The chemical problem at this site is one of mixed character. Part of the target's surface is greasy, with leucine, isoleucine, phenylalanine and methionine side chains exposed on helices, while lysine, glutamate and glutamine sit close by. A binder has to cover the greasy part with side chains of the right size and shape, and it must not bury a charge or a polar group without a partner. The target is an ictacalcin-like protein from Clupeocephala, a relative of the S100 family of small calcium-binding proteins. The binder is a nanobody, a single antibody domain that reaches its target mainly through three variable loops, CDR1, CDR2 and CDR3. Structures and binding outcomes alike are computed here, and none has been measured.

Target sequence: MSLMSAMATLIKIFDDYAGKDGDASTLSNSEVKALLKKEFGAKCETASEKAQCDKMFADLDANGDGKVDFTEFVTLVAALTSLIKGSM

Starting nanobody sequence: EVQLQASGGGLVQAGGSLRLSCAASRSIADERSLGWYRQAPGKQRELVASIIVLGITLYPDSVKGRFAISRDNAENTVYLQMNSLKPEDTAVYYCNTEDPSGRDFWGQGTQVTVSS

Residues are numbered sequentially along each chain, not by an antibody scheme. The starting nanobody is the first current lead. Its modelled placement on the target is too uncertain to assign contacts, so the early steps can be read only through the chemistry of the side chains. Each step edits the current lead, which changes only when a variant is predicted to be better.

Step 1 makes the edit I56->W. According to the prediction, the I56->W variant binds the target worse than the current lead, which stays in place. I56 lies in CDR2 of the binder, a loop rich in aliphatic side chains. Tryptophan keeps the greasy character but is much larger and aromatic, so its bulk may be hard to accommodate. Neither version has a placement sure enough to show this directly.

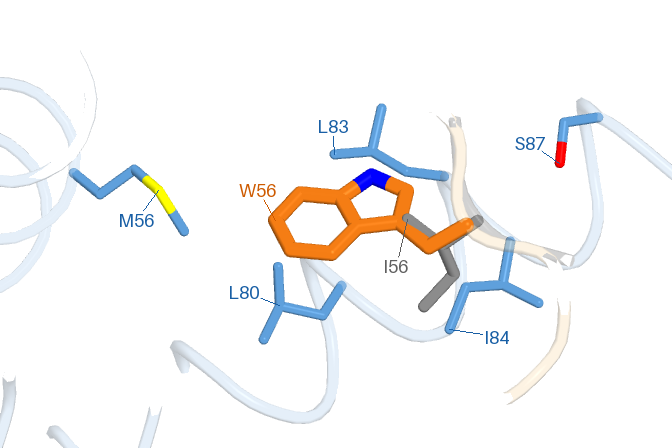
Close-up of I56->W, with the old side chain in gray, the new one in orange and target residues M56, L80, L83, I84 and S87 in blue; the old binder is laid onto the new pose. In every panel, a dashed line is a polar contact in that particular model; the description keeps to bonds found in a majority of the models.

Step 2 makes the edit I56->L at the same CDR2 position. With I56->L, the binder may well bind the target less avidly, so the prediction leaves the current lead unchanged. Leucine has the same number of atoms as isoleucine and is just as greasy, but it branches one carbon further out. The likely inference is that shape matters here as well as greasiness, though no reliable contacts are available to confirm it.

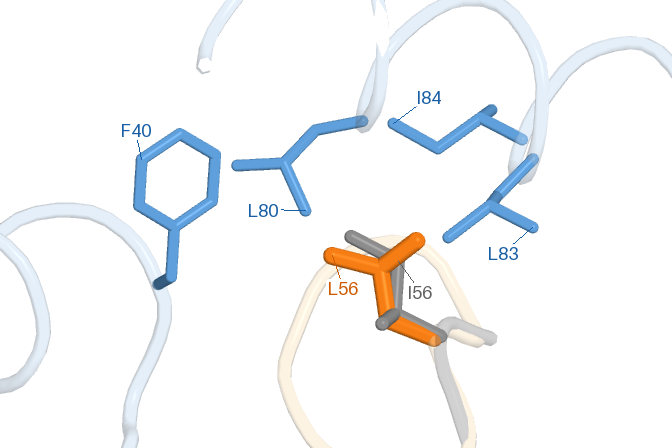
Close-up of I56->L with target residues F40, L80, L83 and I84, the old binder laid onto the new pose.

Step 3 combines S33->D in CDR1 with S50->D at the start of CDR2. With both edits introduced, the predicted affinity of the binder for the target falls, and the current lead stays. Two small, neutral, polar side chains become negatively charged. Placing two acids on the binder may carry a cost in lost water contacts that the target does not repay. The pose is unclear before and after, and the pair cannot be separated.

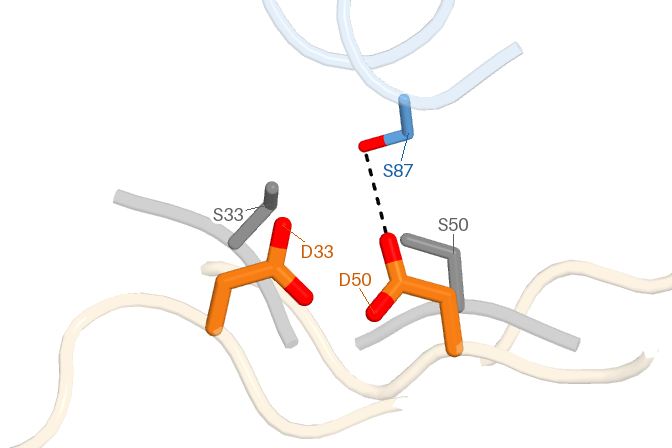
Close-up of S33->D and S50->D with target residue S87.

Step 4 combines S33->K in CDR1 with E98->R and P100->S in CDR3. Regarding the target, this variant is predicted to be about as good a binder as the current lead, which is retained. The model now shows some contacts: K33 lies against the target's S87, R98 makes only slight contact with G86, and S100 has no lasting contact. Two basic side chains thus come near the end of the target's last helix, but small residues such as glycine and serine offer them little side-chain surface, which may be why nothing is gained overall.

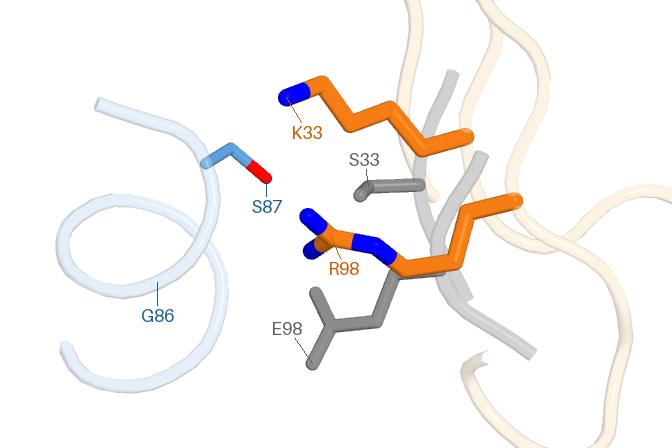
Close-up of S33->K and E98->R with target residues G86 and S87.

Step 5 combines S33->G in CDR1 with S50->H in CDR2. According to the prediction, this variant binds the target worse than the current lead, which is kept. Glycine removes a side chain and makes CDR1 more flexible, while histidine puts a bulky ring where a small hydroxyl group was. Either change could do harm, and without a dependable pose the contacts cannot say which does.

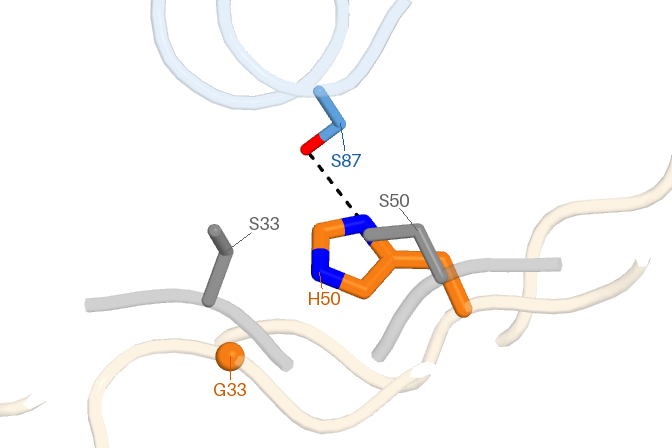
Close-up of S33->G and S50->H with target residue S87.

Step 6 makes the edit I56->V in CDR2. With I56->V, the binder may well bind the target less avidly, and on that prediction the current lead stands. Valine is branched like isoleucine but one carbon shorter. A plausible reading is that the missing carbon gives up some greasy contact. This position has now been tried with a larger, an equally large and a smaller greasy side chain, and isoleucine is predicted to be better than each.

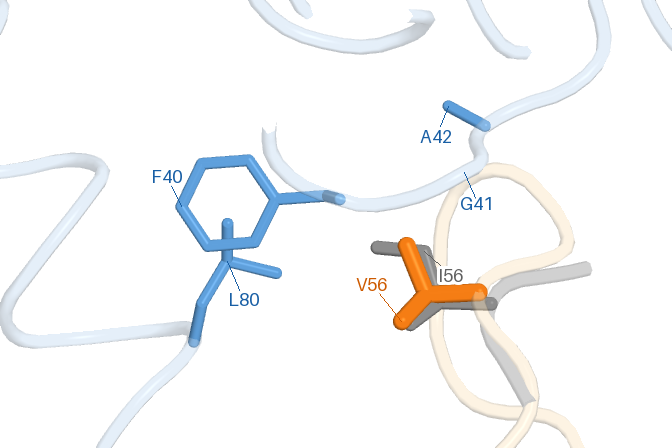
Close-up of I56->V with target residues F40, G41, A42 and L80.

Step 7 combines three CDR2 edits, I52->L, L54->V and I56->L. With them introduced, the predicted affinity of the binder for the target falls, so the current lead is unchanged. All three replacements are greasy, so the loop's overall character is preserved while its shape is altered at three points. I56->L is already predicted to be unfavorable alone, and it may account for some of the loss. What the other two contribute stays unknown.

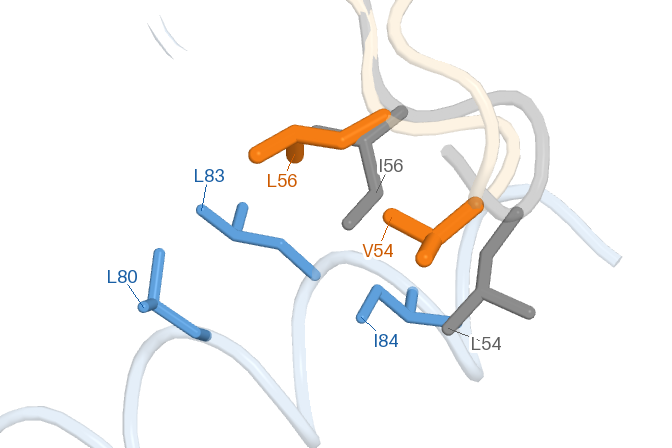
Close-up of L54->V and I56->L with target residues L80, L83 and I84, the old binder laid onto the new pose.

Step 8 combines L54->S, G55->P and L58->R, all in CDR2. Regarding the target, this variant is predicted to be a worse binder than the current lead, which remains. Two leucines give way to a polar and a charged side chain, and a flexible glycine gives way to rigid proline. Losing that much greasy surface is a reasonable explanation, but no contacts are resolved and the three edits cannot be told apart.

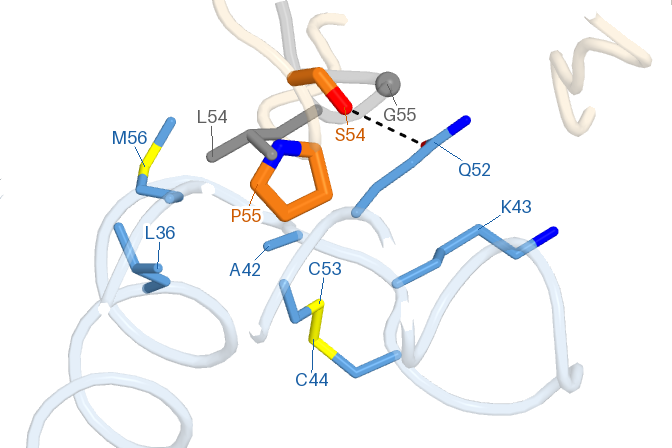
Close-up of L54->S and G55->P with target residues L36, A42, K43, C44, Q52, C53 and M56.

Step 9 combines L54->M and G55->F in CDR2. According to the prediction, this variant binds the target worse than the current lead, which carries on. Methionine is greasy but longer and more flexible than leucine, and phenylalanine adds a large ring where glycine has no side chain at all. Added bulk at this turn of the loop may be poorly tolerated, though the uncertain pose leaves that open.

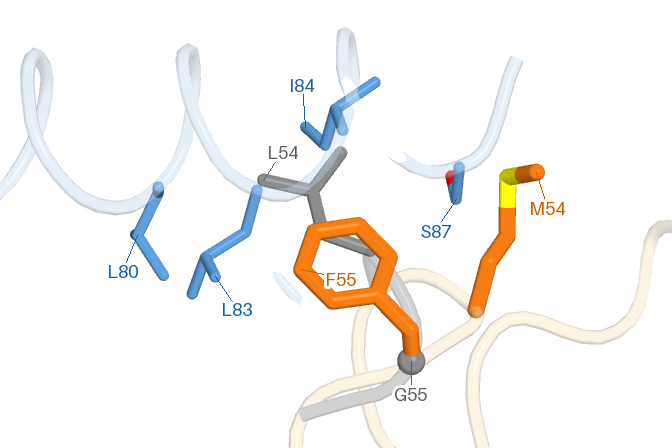
Close-up of L54->M and G55->F with target residues L80, L83, I84 and S87, the old binder laid onto the new pose.

Step 10 makes the edit E98->R in CDR3. With E98->R, the binder may well bind the target far more avidly, and on this prediction it becomes the current lead. The glutamate had no assignable contact. R98 now lies against the target's G86, and its side chain hydrogen-bonds to the backbone of that residue. A long, basic side chain probably suits this spot better than an acid because it can reach the exposed backbone. In step 4 the same arginine touched G86 only slightly, so its companions there, S33->K, P100->S or both, may have masked its benefit.

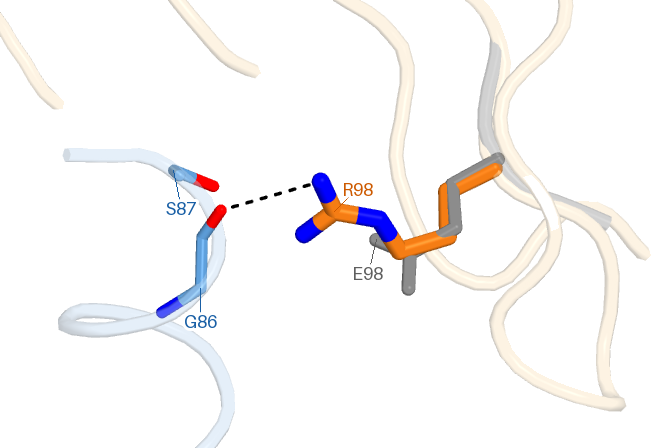
Close-up of E98->R with target residues G86 and S87.

The new lead also has a modelled pose clear enough to show what the rest of the binder does, so later edits can be compared with real starting contacts.

Step 11 combines S50->H and G55->Q in CDR2. With these edits introduced, the predicted affinity of the binder for the target falls sharply, and the E98->R design remains the lead. In that lead, S50 hydrogen-bonds to the target's S87, and G55 lightly touches G41 and K43. No contact can be assigned with confidence once they are replaced. Both new side chains are much larger than the old ones, so crowding is a fair inference, with the blame undivided.

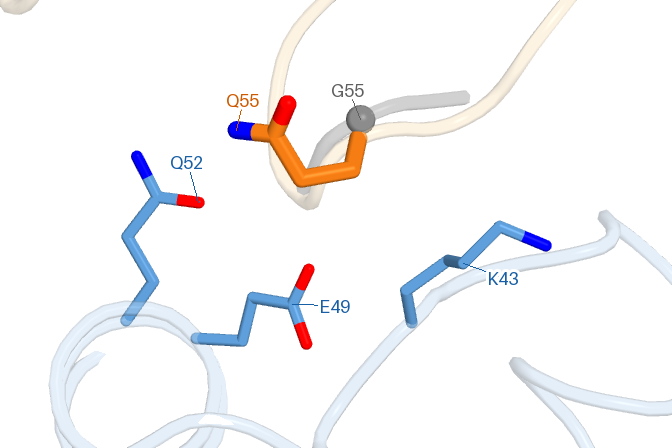
Close-up of G55->Q with target residues K43, E49 and Q52.

Step 12 combines R32->F in CDR1 with G55->A and L58->P in CDR2. Regarding the target, this variant is predicted to be a far worse binder than the current lead, which is kept. Beforehand, R32 rests on the target's L83, L58 covers I84, and G55 grazes G41 and K43. None of these contacts survives in a dependable form. Proline is smaller than leucine and stiffens the loop, which may cost the cover over I84, but the other two edits could share the effect.

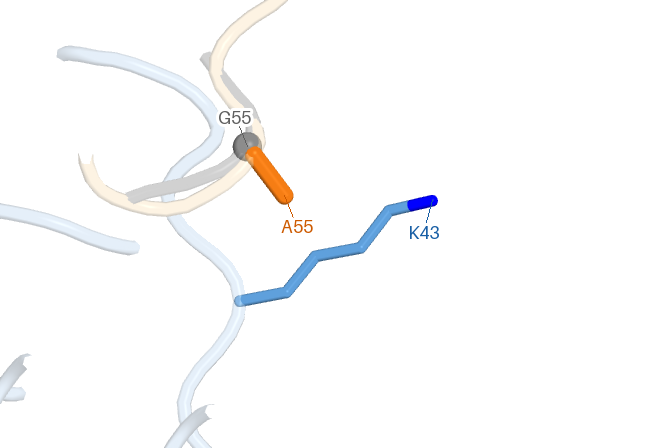
Close-up of G55->A with target residue K43.

Step 13 combines S33->N in CDR1 with V53->L and I56->L in CDR2. According to the prediction, this variant binds the target far worse than the current lead, which stays. S33 has no lasting contact to lose. V53, however, sits against the target's L83, and I56 against F40 and A42, and both contacts become unreliable. Since leucine is as greasy as the residues it replaces, side-chain shape is the likelier issue, in line with step 2 for position 56.

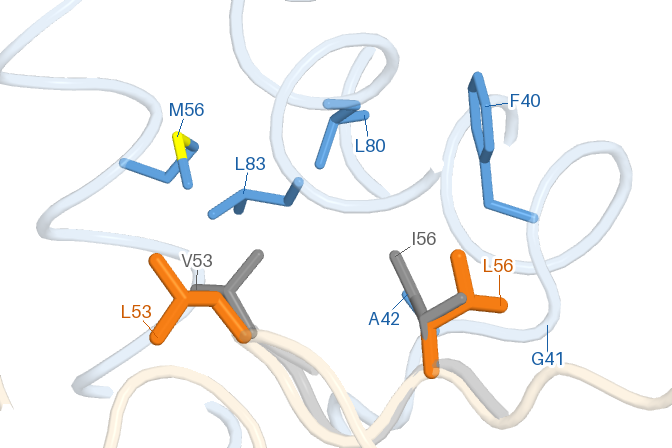
Close-up of V53->L and I56->L with target residues F40, G41, A42, M56, L80 and L83, the variant laid onto the earlier design's pose.

Step 14 combines S33->E in CDR1 with I56->T in CDR2. With these edits, the binder may well bind the target far less avidly, and the prediction leaves the lead as it was. Threonine is smaller than isoleucine and carries a hydroxyl group, a poor match for the greasy ring of the target's F40 and for A42, which I56 covers. The new acid at position 33 may also hurt, and the two effects are not separated.

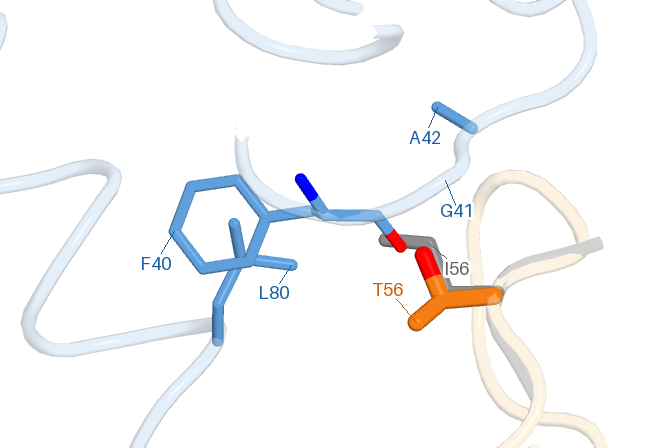
Close-up of I56->T with target residues F40, G41, A42 and L80, the variant laid onto the earlier design's pose.

Step 15 combines V53->N, L54->I and L58->R in CDR2. With them introduced, the predicted affinity of the binder for the target drops by a large margin, so the lead does not change. L54 is deeply engaged beforehand: its side chain meets the target's L36, A42, Q52, C53 and M56, and its backbone hydrogen-bonds to the backbone of K43. V53 covers L83 and L58 covers I84. Putting polar asparagine and charged arginine against greasy residues is the plainest likely fault, while the part played by L54->I is unclear.

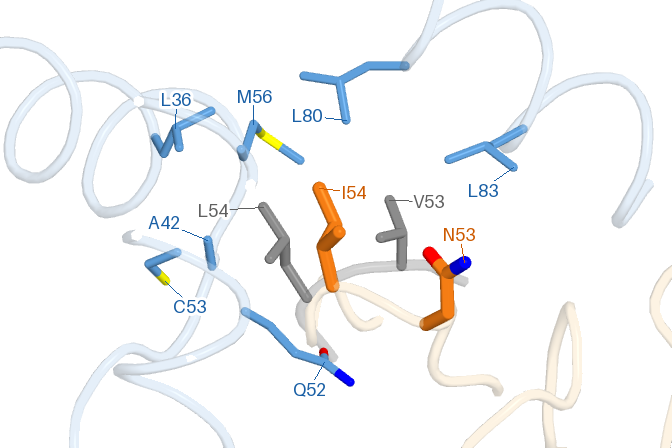
Close-up of V53->N and L54->I with target residues L36, A42, Q52, C53, M56, L80 and L83.

Step 16 combines S33->M in CDR1 with V53->A in CDR2. Regarding the target, this variant is predicted to be a worse binder than the current lead, which holds its place. M33 gains contact with the target's S87, but the hydrogen bond from S50 to S87 disappears, and A53 only grazes L83 where V53 had covered it. Alanine is probably too small to fill that space, and the contact gained by methionine does not make up the difference.

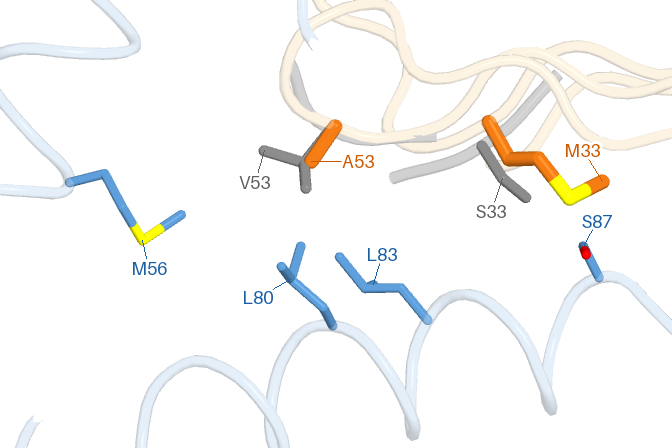
Close-up of S33->M and V53->A with target residues M56, L80, L83 and S87.

Step 17 combines D30->E in CDR1 with G55->H and L58->Y in CDR2. According to the prediction, this variant binds the target better than the current lead and replaces it. H55 lies against the target's K43 and E49, where G55 had only brushed G41 and K43. Y58 keeps the contact with I84 and adds M88. Elsewhere in the binder, L47 reaches M88 and I52 reaches L83 and I84, while S50 loses its hydrogen bond to S87. E30, like D30 before it, has no steady contact. The larger aromatic side chains likely help by covering more surface, but the three edits are not tested apart.

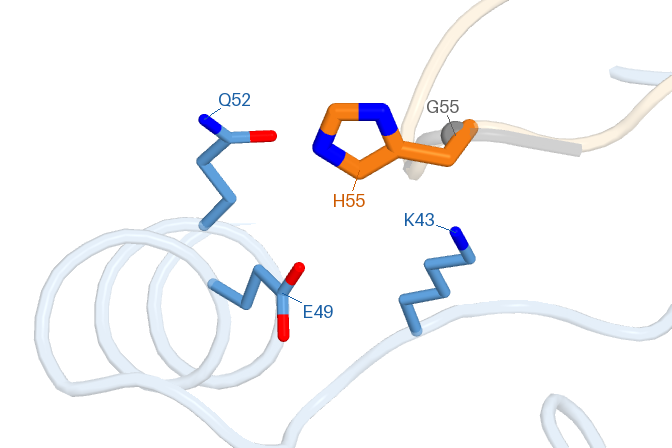
Close-up of G55->H with target residues K43, E49 and Q52.

Step 18 combines A29->S in CDR1 with V53->I in CDR2. With these edits, the binder may well bind the target more avidly, and the variant is carried forward on that prediction. I53 still covers the target's L83 and now reaches L80 too, and the neighboring I52 also gains L80. The extra carbon of isoleucine is a likely source of the improvement. S29 touches nothing steadily, as A29 did, so its share cannot be seen in the contacts.

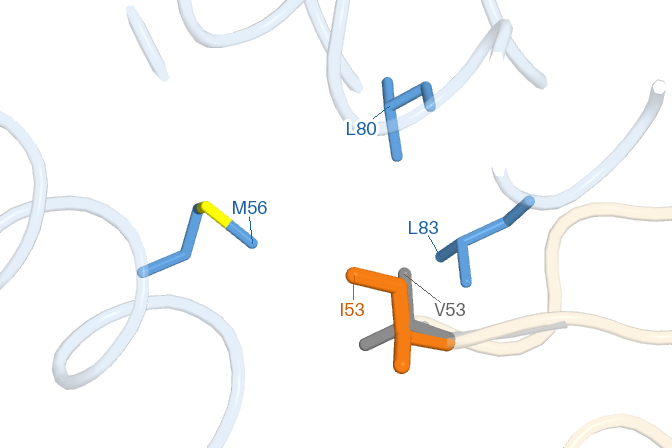
Close-up of V53->I with target residues M56, L80 and L83.

Step 19 combines S50->T, I52->S and I53->V, all in CDR2. With these edits introduced, the predicted affinity of the binder for the target falls steeply, and the step 18 design remains the lead. I52 had covered the target's L80, L83 and I84, I53 had covered L80 and L83, and S50 had slightly touched S87. None of these contacts can now be placed with confidence. Exchanging greasy I52 for small, polar serine is the most suspect change, since valine at position 53 was present in earlier leads, but the edits were made together.

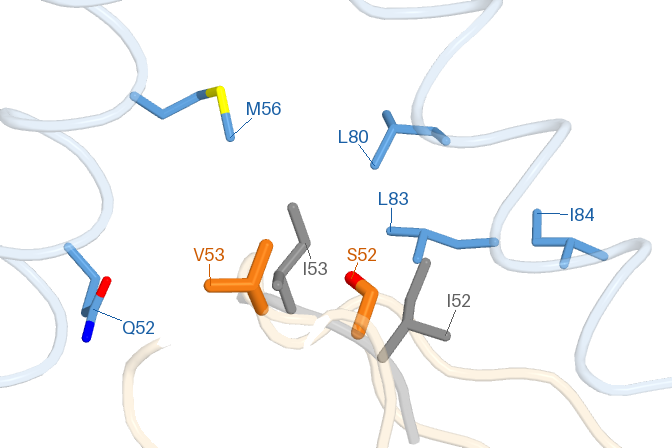
Close-up of I52->S and I53->V with target residues L80, L83, I84, M56 and Q52.

The best design overall is therefore the one from step 18, which carries A29->S, D30->E, V53->I, G55->H, L58->Y and E98->R relative to the start. It is predicted to bind far better than the starting nanobody, and its modelled interface is moderately confident.

Final nanobody sequence: EVQLQASGGGLVQAGGSLRLSCAASRSISEERSLGWYRQAPGKQRELVASIIILHITYYPDSVKGRFAISRDNAENTVYLQMNSLKPEDTAVYYCNTRDPSGRDFWGQGTQVTVSS

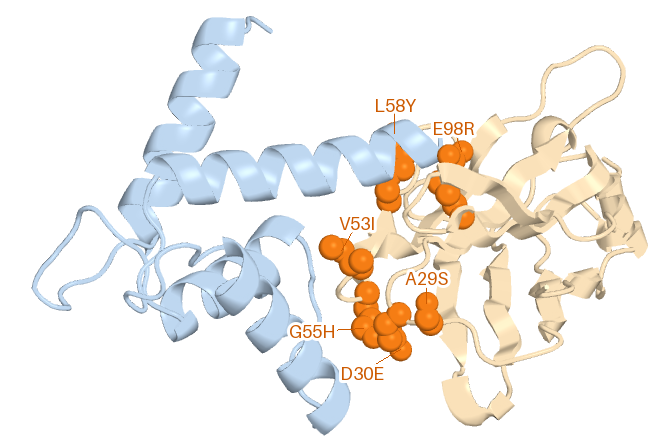
The whole final complex, with the target in pale blue, the binder in pale orange and the side chains that differ from the start as orange spheres.

What the predictions favor for this target is a CDR2 that presents a close-fitting greasy surface, held at its edges by a few larger or polar side chains. In the final model, I52, I53 and I56 of the binder cover the target's L80, with I52 and I53 also on L83, I52 on I84, and I56 on F40 and A42. L54 fills the space around L36, Q52, C53 and M56 and keeps its backbone hydrogen bond to K43.

Position 56 gives the firmest lesson in this loop: tryptophan, leucine and valine are each predicted to be worse than isoleucine when tried alone, so size and branching both seem to count. Position 53 appears to want a branched aliphatic side chain, with isoleucine favored over valine, though every test there included other edits. Positions 52 and 54 are best left as isoleucine and leucine, since no variant that changed them was favored, again always in combination.

At the edges, histidine at 55 lies on K43, and tyrosine at 58 covers I84 and M88. They arrived together, so their separate value is unproven. Proline or arginine at 58, and proline, phenylalanine, glutamine or alanine at 55, appeared only in disfavored combinations. Arginine at 98 is the clearest single gain, reaching the backbone of G86 where glutamate made no assignable contact. Nearby, framework residues Y37 and L47 add contacts with S87, and L47 also meets M88.

Serine at 33 and 50 is the cautious choice. No replacement at either position was part of a predicted improvement, although none was tested alone. Above all, the predictions advise against placing polar or charged side chains opposite the target's leucines and isoleucine, and against assuming that one greasy side chain can stand in for another.